Side-chain replacements in a minibinder against a DUF4442 protein

The target, a DUF4442 domain-containing protein from Mycobacteriales: MAATADMTEMPWIRWLDLDTEFGSDGSFRVIQRRPKAEHLNHNGHVNAPVIYGVAEVAGAGAAVIAAGVAGTGAYTVIKRAAIEYQRPAQGGVTASAKVDSDLAAHLQAELIAGRGCDVPVDVELRDSTAATTGTCQFVVTLRRPRG

The starting 90-residue minibinder: MRAEAEILGRDDDALVLRIRVEFRIRDRRLPMRIVARVDKRDPRNQFYVSARYRDGGRPRTQAALLFLRGGSVELFFPFFGLFFHLPLPL

Binder strand 5 pairs with the target strand around T20, beside acidic D17 and D19. Neighboring strands and a loop cover a largely nonpolar target surface including M7, I13, F22, V64 and I65. All structures and outcomes here are computed, with no affinity measured. Each variant is compared with the working design, the best so far.

Is there a binding penalty from R to I at position 60 with A to Q at position 63?

Prediction: Yes, a large one. In the starting design, R60 forms salt bridges with target D17 and D19, while A63 sits against target T20, E21, F22 and F28. Lost charge and added bulk could both matter, but the variant cannot be placed reliably, so its contacts are unknown.

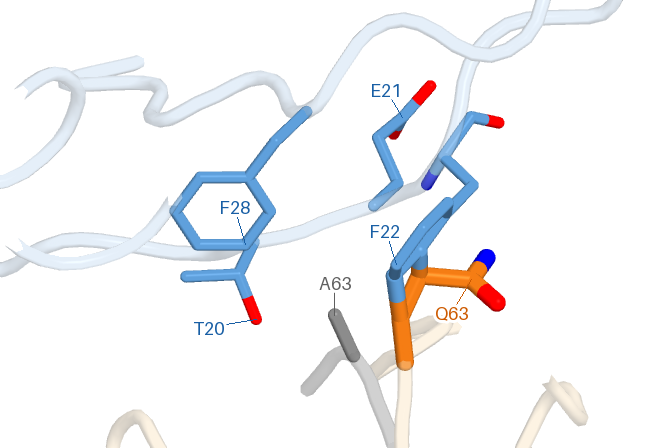
A to Q at position 63 near target T20, E21, F22 and F28, with the old side chain gray, the new orange and the target blue. These views use one predicted model apiece and draw its polar contacts as dashes; the text goes by what most predictions agree on, which may be fewer bonds.

Is F to Y at position 76 with F to P at position 83 an upgrade?

Prediction: No, a downgrade. On strand 6, F76 touches target V64 and T72, whereas Y76 keeps only V64. P83 retains contact with target T72, though proline generally suits strands poorly. Either replacement could be responsible.

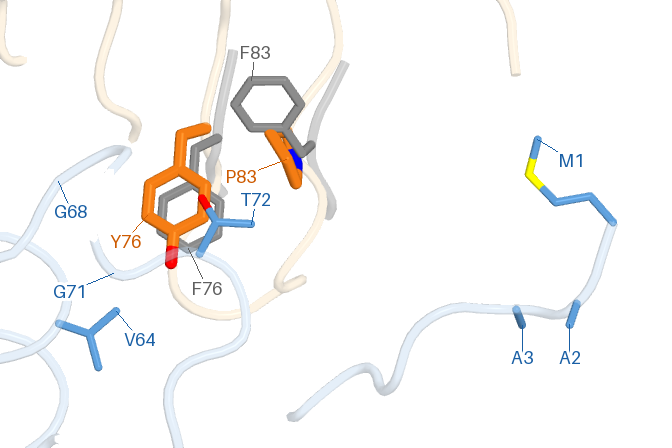
F to Y at position 76 and F to P at position 83 near target V64 and T72.

How do R to K at position 26 and R to S at position 60 change engagement with the target?

Prediction: They weaken it. The loop lysine leaves target R14, ending both a contact and a like-charge pairing. Short, neutral S60 loses the salt bridges to target D17 and D19, a plausible cause.

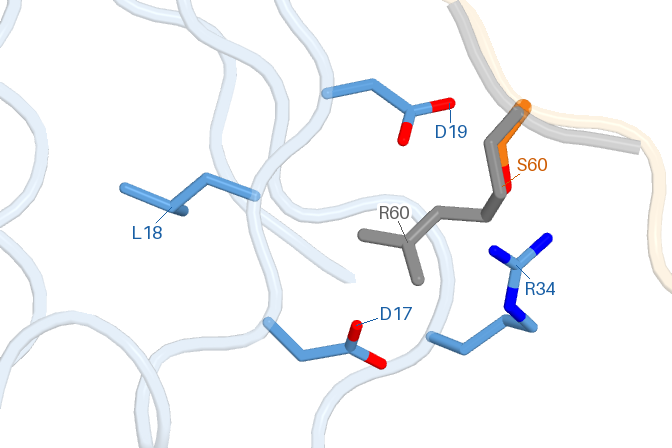
R to S at position 60 near target D17, L18 and D19.

If the working design acquires F to W at position 76 and L to I at position 86, which way does binding move?

Prediction: Upward. The larger ring keeps target V64 and T72 and also reaches T4 and G71. Position 86 stays clear of the target, so tryptophan is the likelier contributor, though it is not tested alone. Both replacements enter the working design.

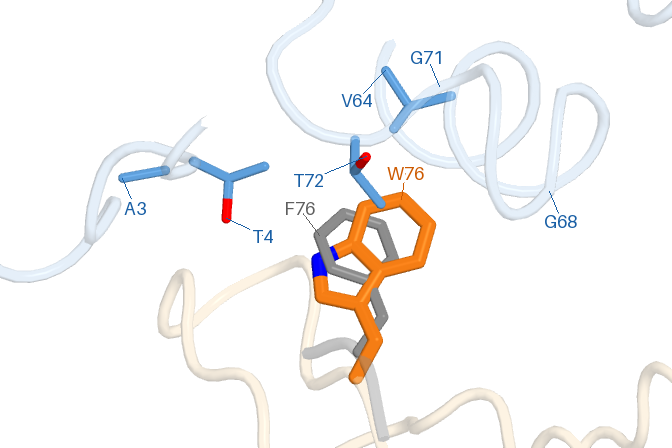
F to W at position 76 near target T4, V64, G71 and T72.

A colleague expects poorer binding from A to Y at position 63 with L to N at position 82. Is that so?

Prediction: Yes, far poorer. L82 only grazes target T4, but A63 lies in the paired strand, where a ring may not fit. The model finds no dependable arrangement, so crowding remains an inference.

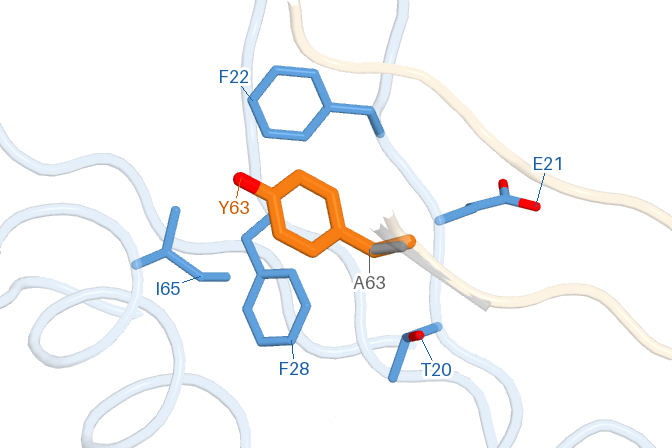
A to Y at position 63 near target T20, F22 and F28.

Does S to N at position 50 with F to V at position 83 weaken binding?

Prediction: No, it strengthens it. Like serine, N50 on strand 4 touches target E21 and hydrogen-bonds to the F22 backbone. V83 gives up target T72 but keeps M1, which binder F67 and W76 now also touch. Binder G81 gains a backbone hydrogen bond with target T4. A better-seated target N-terminus may explain the gain, and both replacements carry forward.

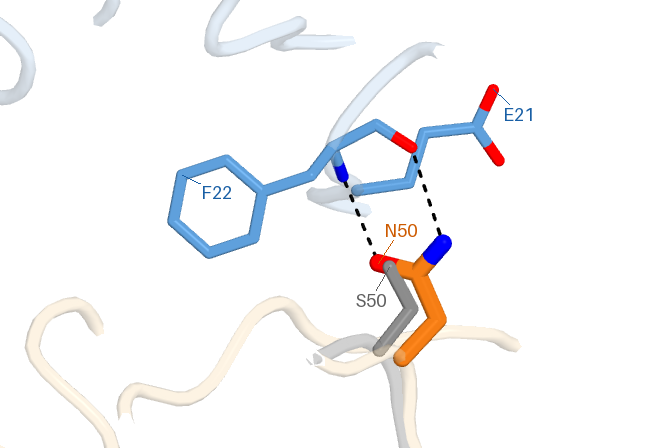
S to N at position 50 beside target E21 and F22.

Does binding pay a price for Y to F at position 48 with F to L at position 77?

Prediction: No, and there is no bonus either. Without its hydroxyl, the ring at 48 keeps target F22 and G26 but loses I65. Neither residue at 77 has a lasting target contact. The working design stays as it is.

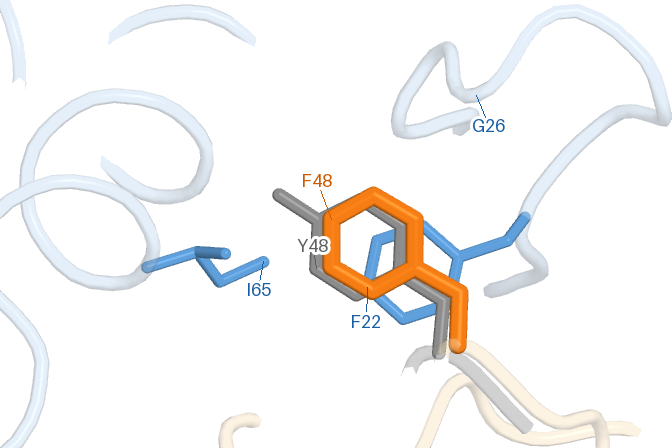
Y to F at position 48 near target F22, G26 and I65.

Does N to T at position 50 with R to Q at position 60 improve on the working design?

Prediction: No, it is a step down. Threonine preserves the contacts at 50. Glutamine still touches target D19 but loses both salt bridges and the hydrogen bond to the target L18 backbone, suggesting that polarity cannot substitute for charge here.

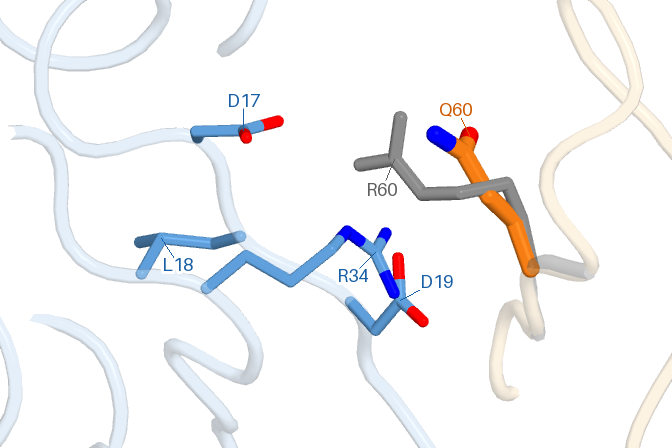
R to Q at position 60 near target D17, L18 and D19.

What happens to engagement with R to E at position 44 and L to F at position 65?

Prediction: It weakens sharply. Loop position 44 loses only a glancing contact with target S101. F65 touches target F22 and I65 as leucine does, but binder Y48 loses target I65 and binder F67 loses target V69. The ring may displace its neighbors, although the charge reversal could also matter.

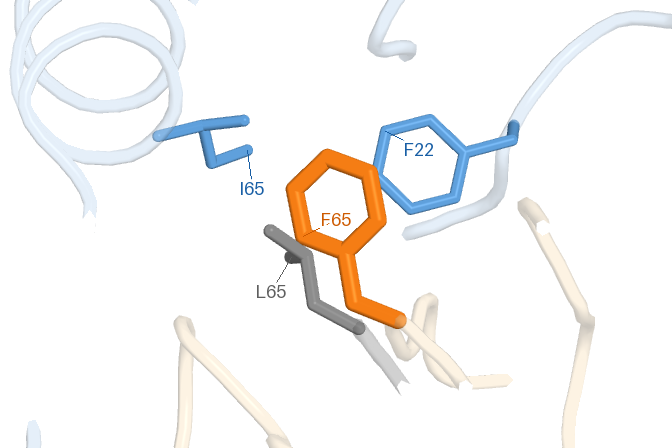
L to F at position 65 beside target F22 and I65.

Suppose the working design takes R to K at position 26 and A to Q at position 64. Where does binding go?

Prediction: Far downward. Lysine again leaves target R14, while Q64, like alanine, only brushes target F22. Binder F67 and W76 lose target M1. The local contacts do not explain so large a drop.

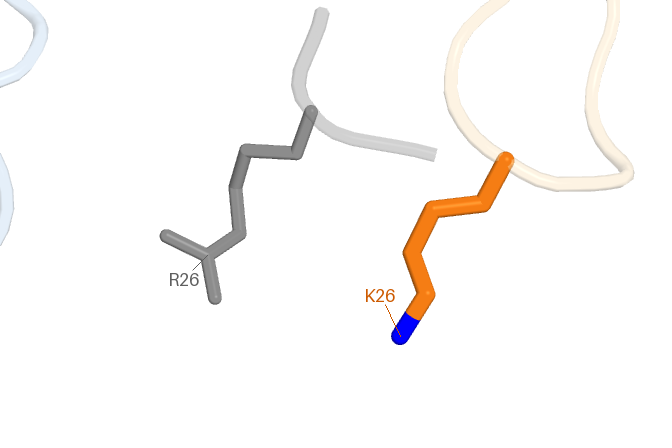
R to K at position 26, with the old binder laid onto the new pose and no target residue close enough to draw.

Is a colleague right that N to S at position 50 with P to E at position 78 binds more poorly?

Prediction: Yes, by a wide margin. Serine keeps the hydrogen bond to the target F22 backbone but loses E21. In the loop, E78 trades proline's contact with target I65 for V64. Placing a charge against this nonpolar helix and freeing the loop may both be costly.

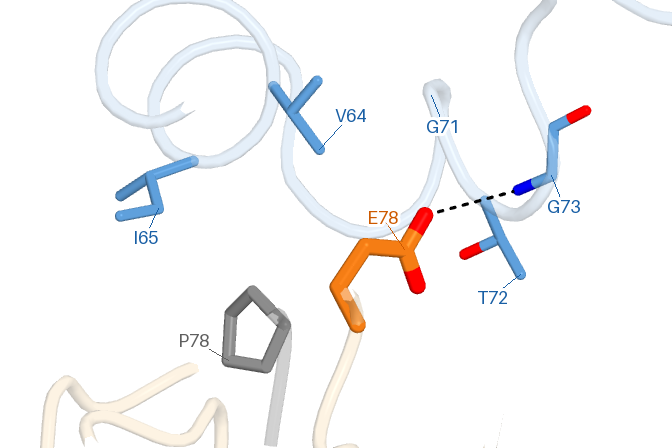
P to E at position 78 near target V64 and I65.

Is binding weakened by A to T at position 63 with F to W at position 79?

Prediction: Yes, greatly. T63 keeps alanine's neighbors but loses the backbone-to-backbone hydrogen bond with target T20. W79 retains target M7, I13, L18, T20 and V57 but loses T8. Both sites may be too snug for larger residues.

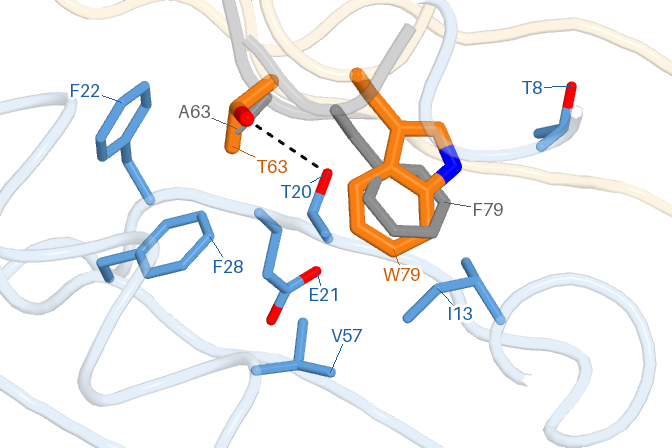
F to W at position 79 and A to T at position 63 near target T8, I13, T20 and F28.

Is there any penalty for P to L at position 78 with V to L at position 83?

Prediction: Yes, a clear one. L78 keeps target I65 and adds V64, but L83 only skims target M1, and binder F67 and W76 lose M1 too. Looser packing around the target's N-terminus may outweigh the added contact.

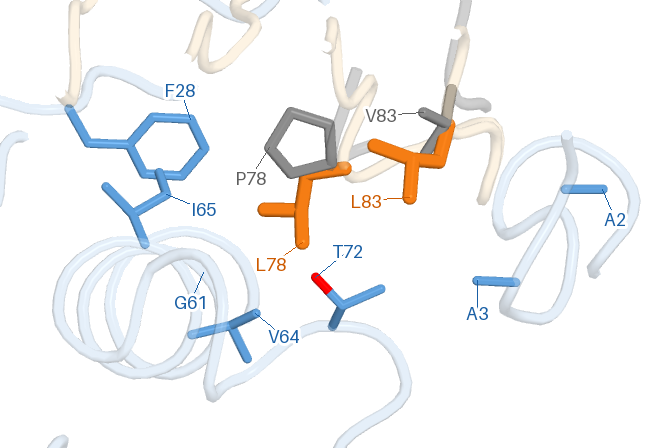
P to L at position 78 and V to L at position 83 near target A2, V64 and I65.

Is V to A at position 49 with E to D at position 74 an upgrade?

Prediction: No, a sideways move. Before and after shortening, position 49 hardly meets target F22 and position 74 hardly meets target M1. Contacts elsewhere shift both ways, and neither replacement is kept.

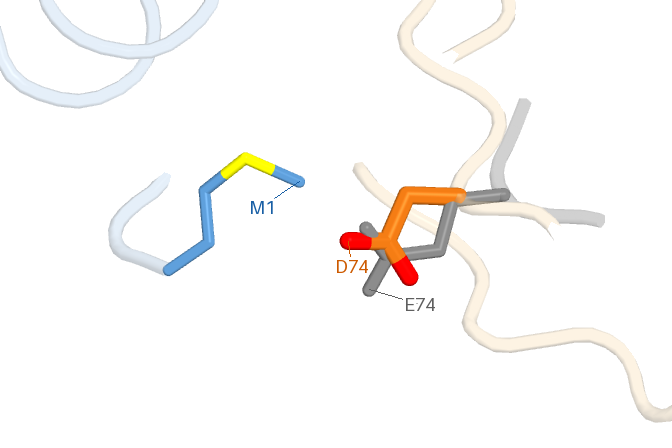
E to D at position 74 near target M1.

How does engagement respond to R to G at position 60 with Q to L at position 62?

Prediction: It weakens. Glycine loses the salt bridges, and L62 keeps its backbone pairing with target T20 but loses the side-chain hydrogen bond. Binder R26 takes up salt bridges with target D17 and D19, apparently without making up the loss.

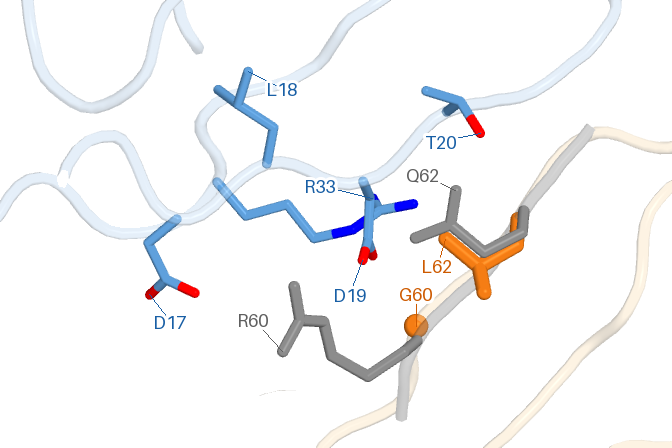
R to G at position 60 and Q to L at position 62 near target D17, D19 and T20.

With R to V at position 69 and W to T at position 76, which way would binding move?

Prediction: Downward, most likely. Loop position 69 loses only faint contacts. W76 spans target M1, T4, V64, G68 and T72 and hydrogen-bonds to T4, whereas threonine scarcely reaches M1. The missing ring is the likelier cause.

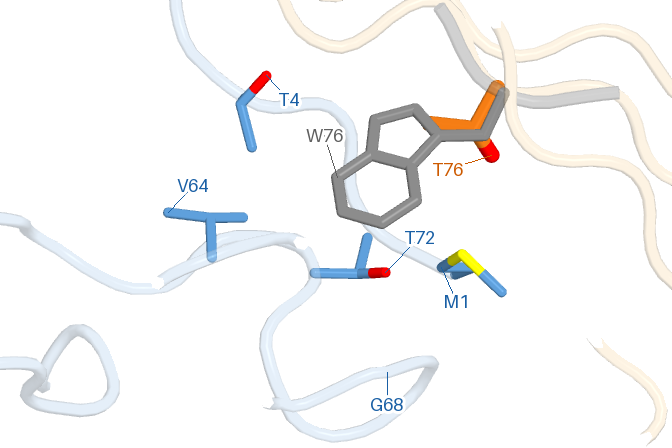
W to T at position 76 near target M1, T4, V64, G68 and T72.

The best design, predicted to bind better than the start, carries N50, W76, V83 and I86: MRAEAEILGRDDDALVLRIRVEFRIRDRRLPMRIVARVDKRDPRNQFYVNARYRDGGRPRTQAALLFLRGGSVELWFPFFGLVFHIPLPL

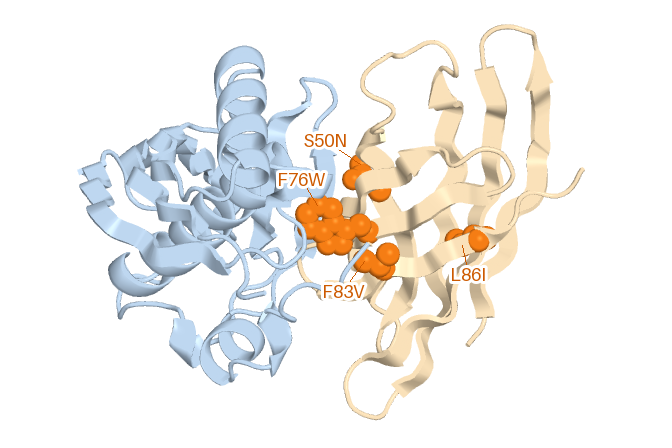
The final complex, with the target pale blue, the binder pale orange and side chains differing from the start as orange spheres.

For this target, the predictions favor a binder whose positions 61 to 63 pair with the strand at T20, with small alanine at 63 and positively charged arginine at 60 facing target D17 and D19. They favor broad tryptophan at 76, leucine at 65 and proline at 78 against the helix bearing target V64 and I65, and phenylalanine at 79 among target M7, I13 and V57. Asparagine at 50, by target E21, and compact valine at 83, by target M1, are favored as a pair, while 48 accepts either tyrosine or phenylalanine.

The predictions argue against removing the charge at 60, enlarging 63, 65 or 79, shrinking 76, or replacing proline at 78. Because replacements always come in pairs, each preference is an inference, best supported at 60 and 63, where several different replacements all accompany poorer predicted binding.